A lysine on a helix of the target, a polyketide cyclase/dehydrase family protein from Halapricum, sat where the heavy chain (HC) and light chain (LC) of an antibody Fv met. The site around it included a proline-containing loop, a hydrophobic helical patch and an acidic C-terminal tail.

Target sequence: MFHSEAELTVSVPPRTAFSFVADPYNLVKLIPGLLRVTEVTERSDGTRRGRYEYELAGISLTGAFEDTHHEEPALLVRSLTGAVEGTWRYRFEDAPGGTTITHVAELEFPETVLDRLPELAVQAYVDGEIQTAIATLRAFLNVEQ

Starting Fv: VH: QVQLQESGPGLVKPSETLSLTCTVSGFSISNSLWHWVRQAPGKGLEWLGVIYLEGYTRYNTPFTSRLTISVDTSKNQFSLKLSSVTAADTAVYYCARLAPLDPTHWGQGTLVTVSS VL: EIVLTQSPDFQSVTPKEKVTITCRASQSVSNNLHWYQQKPDQSPKLLIKHASVLESGIPSRFSGSGSGTDFTLTINSLEAEDAATYYCQQDLEFPYTFGQGTKLEIK

Structure prediction before any mutation:
Amino acid sequence: MFHSEAELTVSVPPRTAFSFVADPYNLVKLIPGLLRVTEVTERSDGTRRGRYEYELAGISLTGAFEDTHHEEPALLVRSLTGAVEGTWRYRFEDAPGGTTITHVAELEFPETVLDRLPELAVQAYVDGEIQTAIATLRAFLNVEQ
Amino acid sequence: QVQLQESGPGLVKPSETLSLTCTVSGFSISNSLWHWVRQAPGKGLEWLGVIYLEGYTRYNTPFTSRLTISVDTSKNQFSLKLSSVTAADTAVYYCARLAPLDPTHWGQGTLVTVSS
Amino acid sequence: EIVLTQSPDFQSVTPKEKVTITCRASQSVSNNLHWYQQKPDQSPKLLIKHASVLESGIPSRFSGSGSGTDFTLTINSLEAEDAATYYCQQDLEFPYTFGQGTKLEIK
């Protein structure tokens, strides 16, 4: 189980930040290893599901995702199954002038990864992905005034 | 106001490396993602790649072996290097900021001709 | 890779007419479709973002519609200054792609 967490404050309201992150196609732009999402469907309660194609250190990892918690505008939990198992959790809290976003990843990787990479290297990749995603969110959600 | 300006040699010999720099003013380069797009004479627009804030890049598939995009935060600049150029790489090269919630920003464009 | 196909490639038009340009995506891009105008020797200028949202400073005669795979740019009363090449562009996923362009000329 690999855990990584990051936090940032952006200049848009919580509903705007939530709506941006909730769209799985926007995550493709945020997460460097996430190559594409397909078969995306939206349920009547706003939850999404689909398939992901991810690359870690040249290793292709595919599977499915499903929103297991969708508490607009405060909490989104996206469950991953298949090659990668675990959760991506996003919390959105009001802050002066905007929203504080907390991103928590809790992931398990298959033996195809763990046989080729030390746990410290896998942890470093996960940490790097989370830091890049958070920094990219700032670039996308800090609107010029 | 945010401005982007391309600079670099306008003439490059075949097989050499095309090198361009985009200077960003009025905005911190650390606060966005930065793109390169080109347009061959009389042709359409072709996206080349993007650099993320921590130096991570994504390149259009035909360019993955030849293209390098880099950032210099101390100079508020990002750069493009395209190796092993041919006449097919003759184009106007644009740097751009393509943010989903902000207005887009494009450089003026610079023509690079690949010729002996 | 998502291919965007515009129609027509070229159109010669009279001022005050309504002009329609279409863009079809090879797969759904939802509303991640944007329209640019490019005049000779100038950089592209964003007109419409997210299929239908008019960019600030763009005349109201421009409008966009569509979602998924089929999109339309409309100029409701063509002005002489609208002679340009128009591109659709998707940013659903990398690589970002553009349509081949539609050139409008004034008769």

All complexes were modeled, and the binding outcomes drawn from them were predictions, not measurements. Residues were numbered sequentially along each chain, without an antibody numbering scheme.

At the start, that lysine, target Lys29, was hydrogen-bonded to HC Tyr52 and LC Asp91. HC Tyr56 and Arg58 held the loop around target Pro32, HC Leu33, Pro100 and Leu101 covered the patch around target Phe140, and HC Phe27 and Asp102 met the tail. Each trial made one replacement in the template, meaning the best design up to that point.

The first trial was HC Tyr56Asp in CDR-H2, where the tyrosine had rested against target Pro32 and hydrogen-bonded to its backbone. The replacement was predicted to be unfavorable for binding and was not kept. The aspartate could not be placed reliably. Its short, charged side chain probably lacked both the reach of tyrosine and the flat face that suits a proline ring.

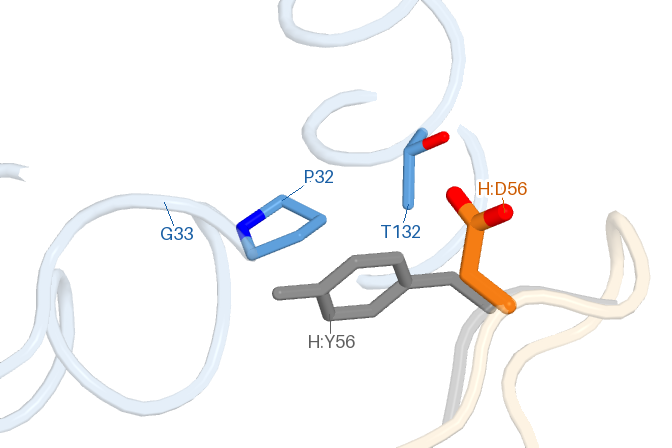
HC Tyr56Asp is overlaid on the template's pose, with the old side chain gray, the new one orange, and target Pro32, Gly33 and Thr132 blue. The close-ups each come from a single predicted structure, whose polar contacts are dashed; the text goes by what most predictions agree on, which may be fewer bonds.

The second trial, HC Asn31Phe, changed a CDR-H1 residue that had only grazed target Ala139. In this variant, the predicted interaction with the target was weakened, and the asparagine stayed. The model gave no dependable position for the phenylalanine, so contacts did not explain the loss, although the ring may have been too bulky beside the helix.

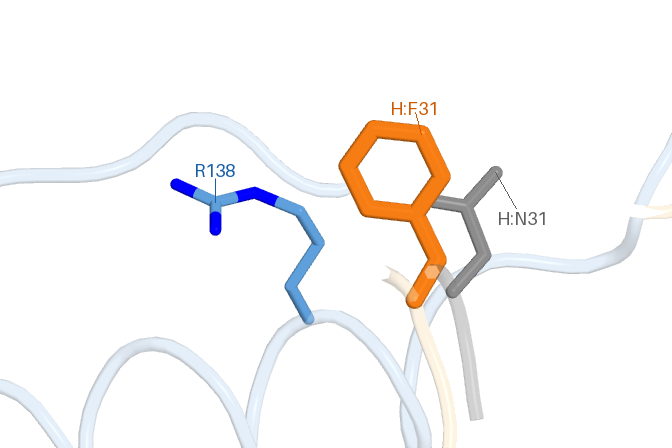
HC Asn31Phe is shown with target Arg138.

The third trial, HC Tyr56Asn, returned to the tyrosine that lay against target Pro32 and bonded to its backbone. The computed verdict was that the change destabilized binding, and it was dropped. The asparagine's placement was uncertain. Because a neutral amide had also fallen short, loss of the aromatic ring seemed a better explanation at this position than charge alone.

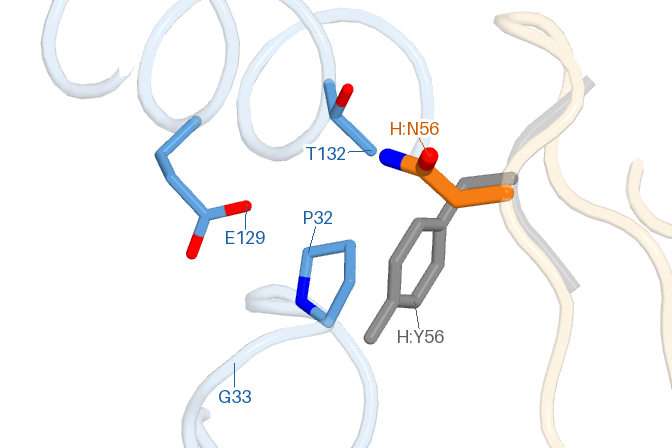
HC Tyr56Asn is shown with target Pro32, Gly33, Glu129 and Thr132.

The fourth trial was HC Arg58Leu in CDR-H2. The arginine had hydrogen-bonded to the backbone of target Val28, Pro32 and Leu34 while leaning on Pro32. The change decreased the binder's predicted affinity, leaving the template as it was. No trustworthy arrangement emerged for the leucine. Arginine can donate hydrogen bonds to exposed loop carbonyls, and a shorter hydrocarbon side chain presumably could not take over that role.

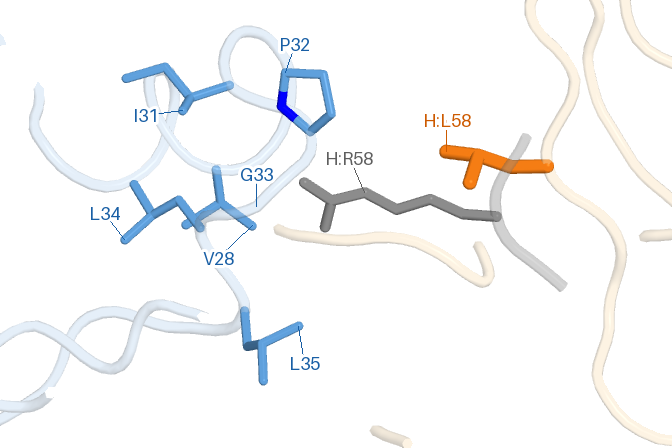
HC Arg58Leu is shown with target Val28 and the stretch from Ile31 to Leu35.

The fifth trial, LC Glu93Gly, removed a CDR-L3 side chain that had made glancing contact with target Val28 and Arg36. The binder bearing it was predicted to outperform the template and took its place. The glycine still brushed Val28 but added no contacts to account for the gain. It may have let CDR-L3 relax, or it may have helped by removing negative charge near a generally acidic target.

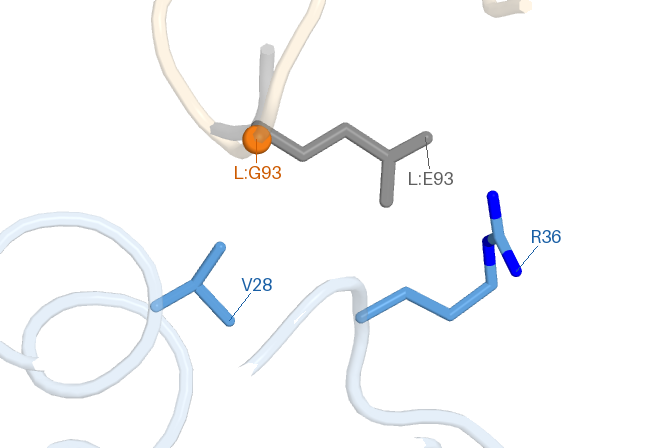
LC Glu93Gly is shown with target Val28 and Arg36.

The sixth trial was LC Tyr96Glu, also in CDR-L3, where the tyrosine had only just reached target Lys29. The replacement was predicted to be strongly unfavorable for binding and was discarded. The glutamate had no well-defined position, despite the prospect of pairing with the lysine. This part of CDR-L3 often lies against the heavy chain, so the ring may have supported the shape of the binding surface.

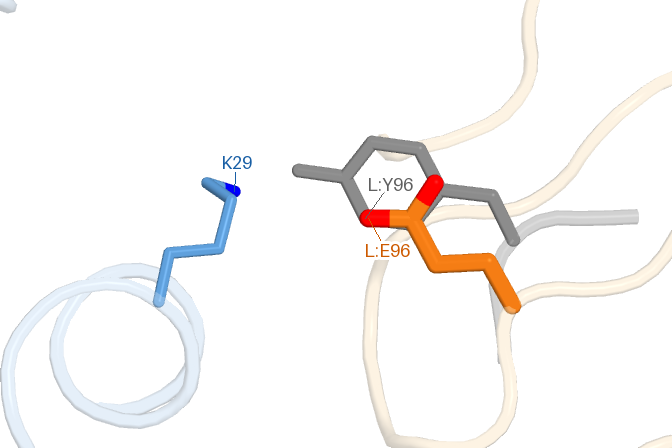
LC Tyr96Glu is shown with target Lys29.

The seventh trial was HC Tyr52Ser in CDR-H2. In the current template, the tyrosine hydrogen-bonded to the backbone of target Lys29 and lay against Pro32 and Thr132. In the variant, the modeled interaction was greatly weakened, so the tyrosine was retained. The serine could not be located with confidence. Although it kept a hydroxyl group, it was probably too short to reach the same backbone or fill the space between loop and helix.

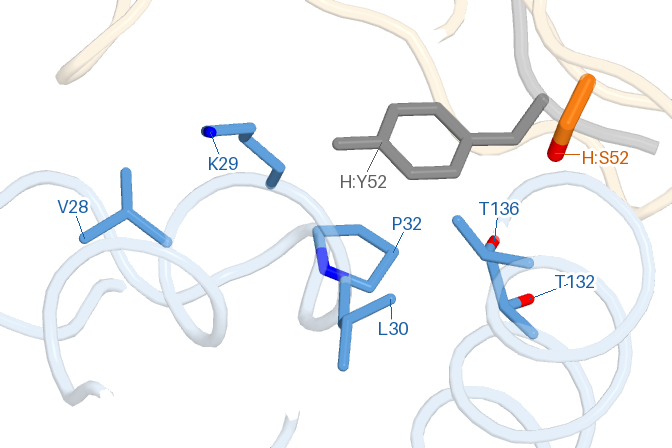
HC Tyr52Ser is overlaid on the template's pose, with target residues including Lys29, Pro32, Thr132 and Thr136.

The eighth trial, LC Asn32Arg, changed a CDR-L1 residue that had lightly touched target Lys29. The change was computed to be destabilizing for binding and was not carried forward. The arginine nevertheless formed a salt bridge with target Asp23, lay against Tyr25 and hydrogen-bonded to Asn26. It also brought its positive charge close to Lys29, and that repulsion may have outweighed the added contacts.

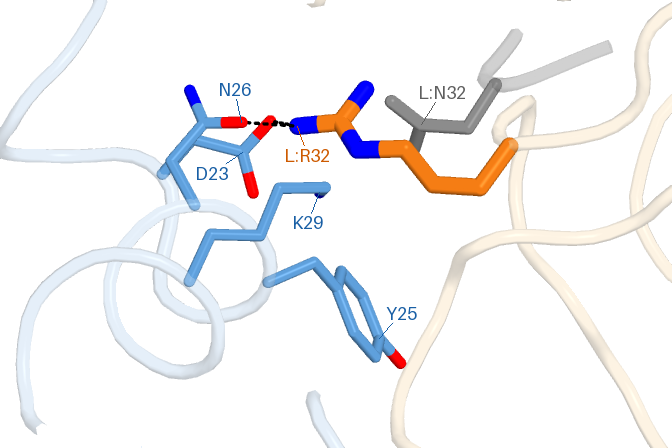
LC Asn32Arg is shown with target Asp23, Tyr25, Asn26 and Lys29.

The ninth trial was HC Pro103Arg in CDR-H3, where the proline had made no persistent contact with the target. The change increased the binder's predicted affinity and joined LC Glu93Gly in the template. The arginine only skimmed target Glu144, while HC Arg58 lost its packing against target Pro32 and its bonds to the backbone of Ile31 and Leu34. The contacts thus explained the gain poorly, but longer-range attraction to the acidic tail was a plausible cause.

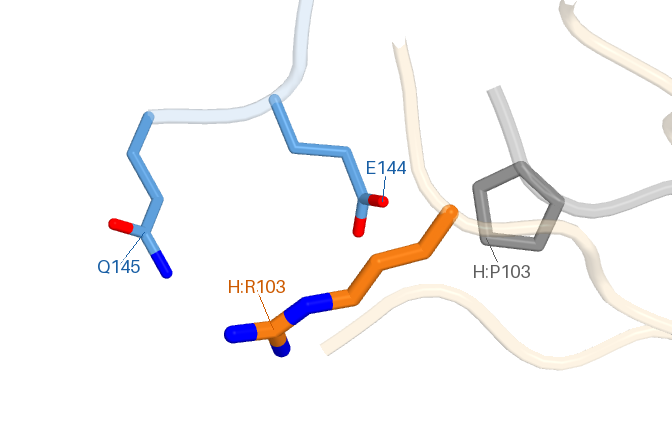
HC Pro103Arg is shown with target Glu144 and Gln145.

The tenth trial was HC Asp102His, one position earlier. The aspartate had nestled against target Val143 and Glu144 and bonded to the Glu144 backbone, with the two negative charges close together. The binder bearing histidine was predicted to underperform the template by a wide margin and was set aside. The histidine bonded instead to the backbone of target Phe140 and contacted Asn142 and Val143. The hold on Glu144 was apparently worth more than relief from charge repulsion.

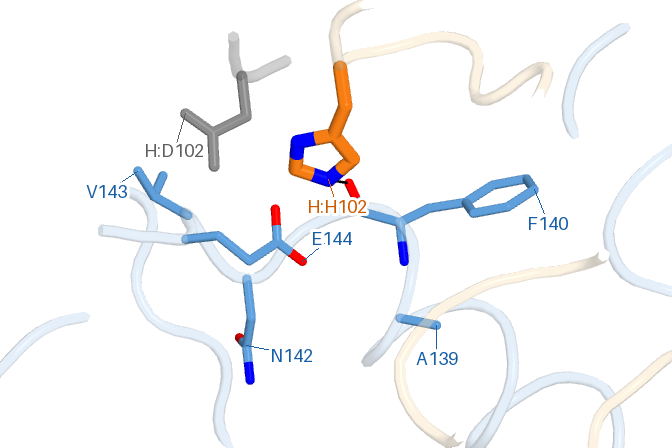
HC Asp102His is shown with target Ala139, Phe140, Asn142, Val143 and Glu144.

The eleventh trial, LC Asp91Trp, changed a CDR-L3 residue whose backbone had hydrogen-bonded to target Lys29. The replacement was predicted to be roughly neutral for binding, and the template kept its aspartate. The tryptophan lay against Lys29 without that bond, and HC Leu101 gained contact with target Phe20. The added packing may have just offset the lost polar interaction.

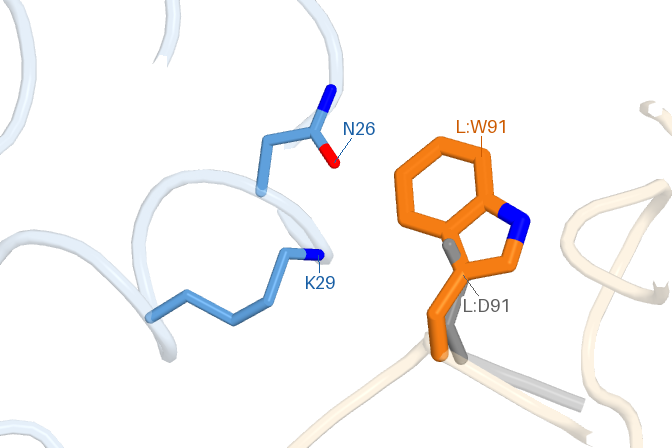
LC Asp91Trp is shown with target Asn26 and Lys29.

The twelfth trial, HC Arg103Tyr, replaced the arginine at the fringe of target Glu144. In this variant, the predicted interaction was much weakened, and the arginine remained. The model did not settle on a position for the tyrosine. With both proline and tyrosine behind arginine, positive charge seemed more likely to matter here than bulk or the mere removal of proline.

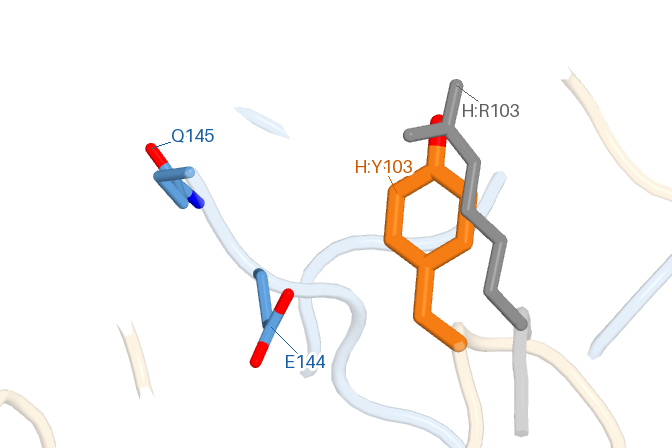
HC Arg103Tyr is shown with target Glu144 and Gln145.

The thirteenth trial was LC Asn32His. In the current template, this asparagine made only faint contact with target Asp23. The computed verdict was that the change stabilized binding, and the variant became the template. The histidine hydrogen-bonded to target Asp23 and Lys29 and rested against Tyr25, while HC Leu101 gained packing against target Phe20. A neutral imidazole can both donate and accept hydrogen bonds, so it probably suited these opposite charges better than arginine, while offering more packing surface than asparagine.

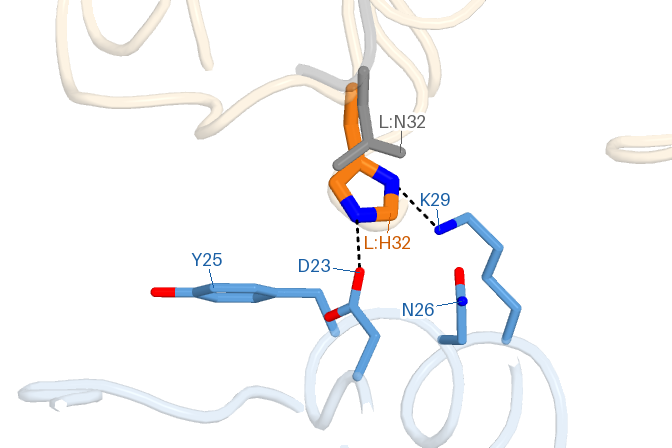
LC Asn32His is shown with target Asp23, Tyr25, Asn26 and Lys29.

The fourteenth trial repeated HC Tyr56Asp on the updated template, in which the tyrosine still covered target Pro32 and bonded to its backbone. The change again decreased predicted affinity and was rejected. This time the aspartate was modeled without any lasting target contact, which supported the inference that a short side chain could not engage the loop.

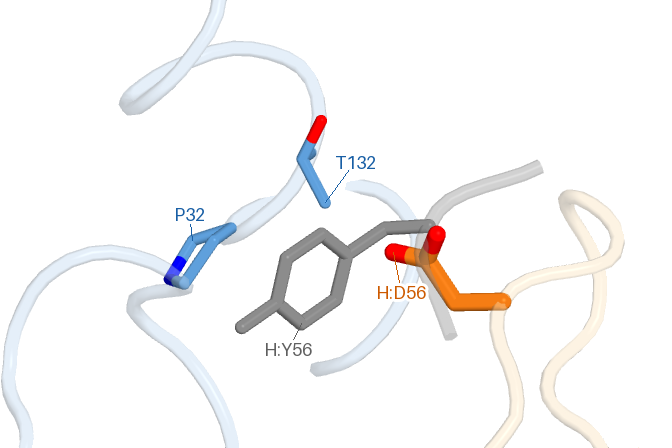
HC Tyr56Asp is shown with target Pro32 and Thr132.

The fifteenth trial was HC Glu54Tyr in CDR-H2, where the glutamate had leaned on target Thr132. The binder bearing it was predicted to perform much like the template, which stayed unchanged. The tyrosine leaned on the same threonine, suggesting that this helix contact depended little on charge or aromatic character.

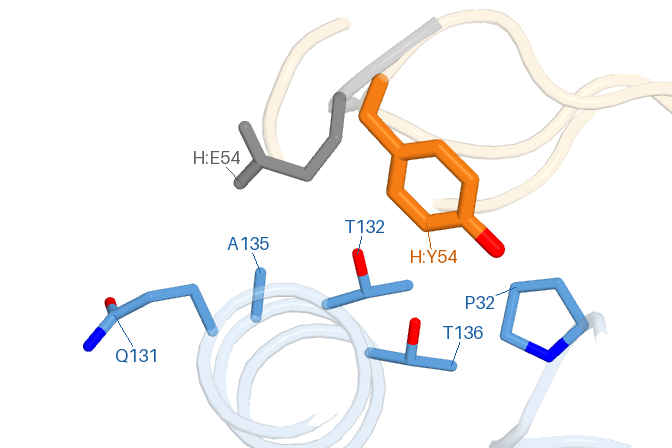
HC Glu54Tyr is shown with target Pro32, Gln131, Thr132, Ala135 and Thr136.

The sixteenth trial, LC Ser30Ala, changed a CDR-L1 serine that had marginally touched target Tyr25. The replacement was predicted to be about neutral for binding and was not adopted. The alanine made no consistent contact, so the serine's light touch had probably contributed little.

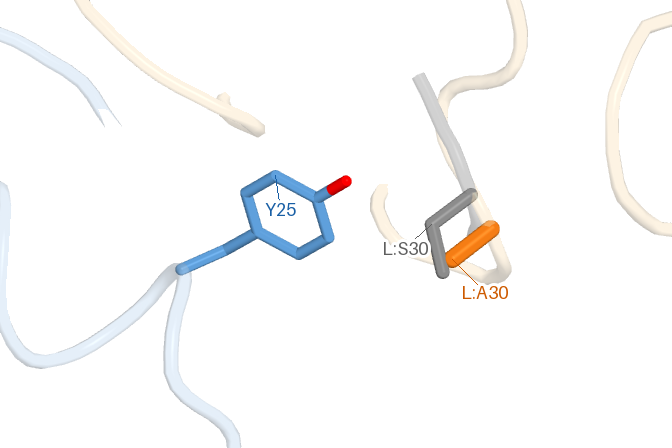
LC Ser30Ala is shown with target Tyr25.

The best design overall carried HC Pro103Arg and LC Asn32His/Glu93Gly. Its predicted binding was far better than that of the starting Fv, and its interface was modeled with moderate confidence.

Final Fv: VH: QVQLQESGPGLVKPSETLSLTCTVSGFSISNSLWHWVRQAPGKGLEWLGVIYLEGYTRYNTPFTSRLTISVDTSKNQFSLKLSSVTAADTAVYYCARLAPLDRTHWGQGTLVTVSS VL: EIVLTQSPDFQSVTPKEKVTITCRASQSVSNHLHWYQQKPDQSPKLLIKHASVLESGIPSRFSGSGSGTDFTLTINSLEAEDAATYYCQQDLGFPYTFGQGTKLEIK

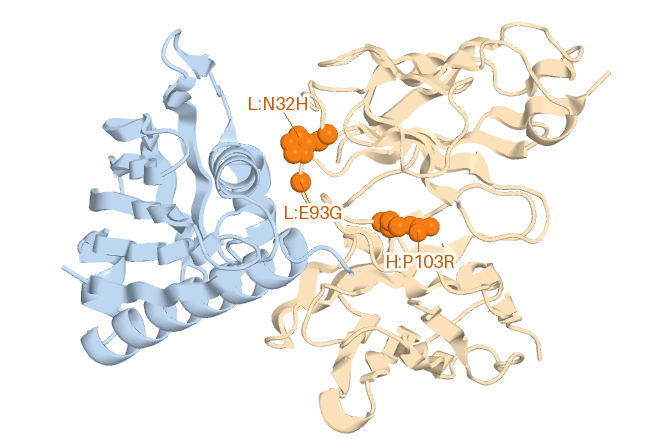
The final complex is shown with the target pale blue, the binder pale orange and the side chains that differ from the start as orange spheres.

Taken together, the predictions favored long side chains able to hydrogen-bond to the target backbone around Lys29 and Pro32, namely tyrosines at HC 52 and 56 and arginine at HC 58. At the acidic tail, they favored aspartate at HC 102, holding the backbone of target Glu144, with arginine beside it at HC 103. Between target Asp23 and Lys29 they favored histidine at LC 32, and in CDR-L3 they favored glycine at LC 93 and tyrosine at LC 96, although both had little direct contact. Nonpolar HC Leu33, Pro100 and Leu101 covered target Phe20, Thr136, Phe140 and Leu141 in the final model, but no trial tested them.

LC 30, LC 91 and HC 54 tolerated the replacements tried. The predictions disfavored shortening the CDR-H2 side chains that held the loop, placing arginine at LC 32 next to target Lys29, putting an acid at LC 96, and introducing the aromatic rings tried at HC 31, 102 and 103.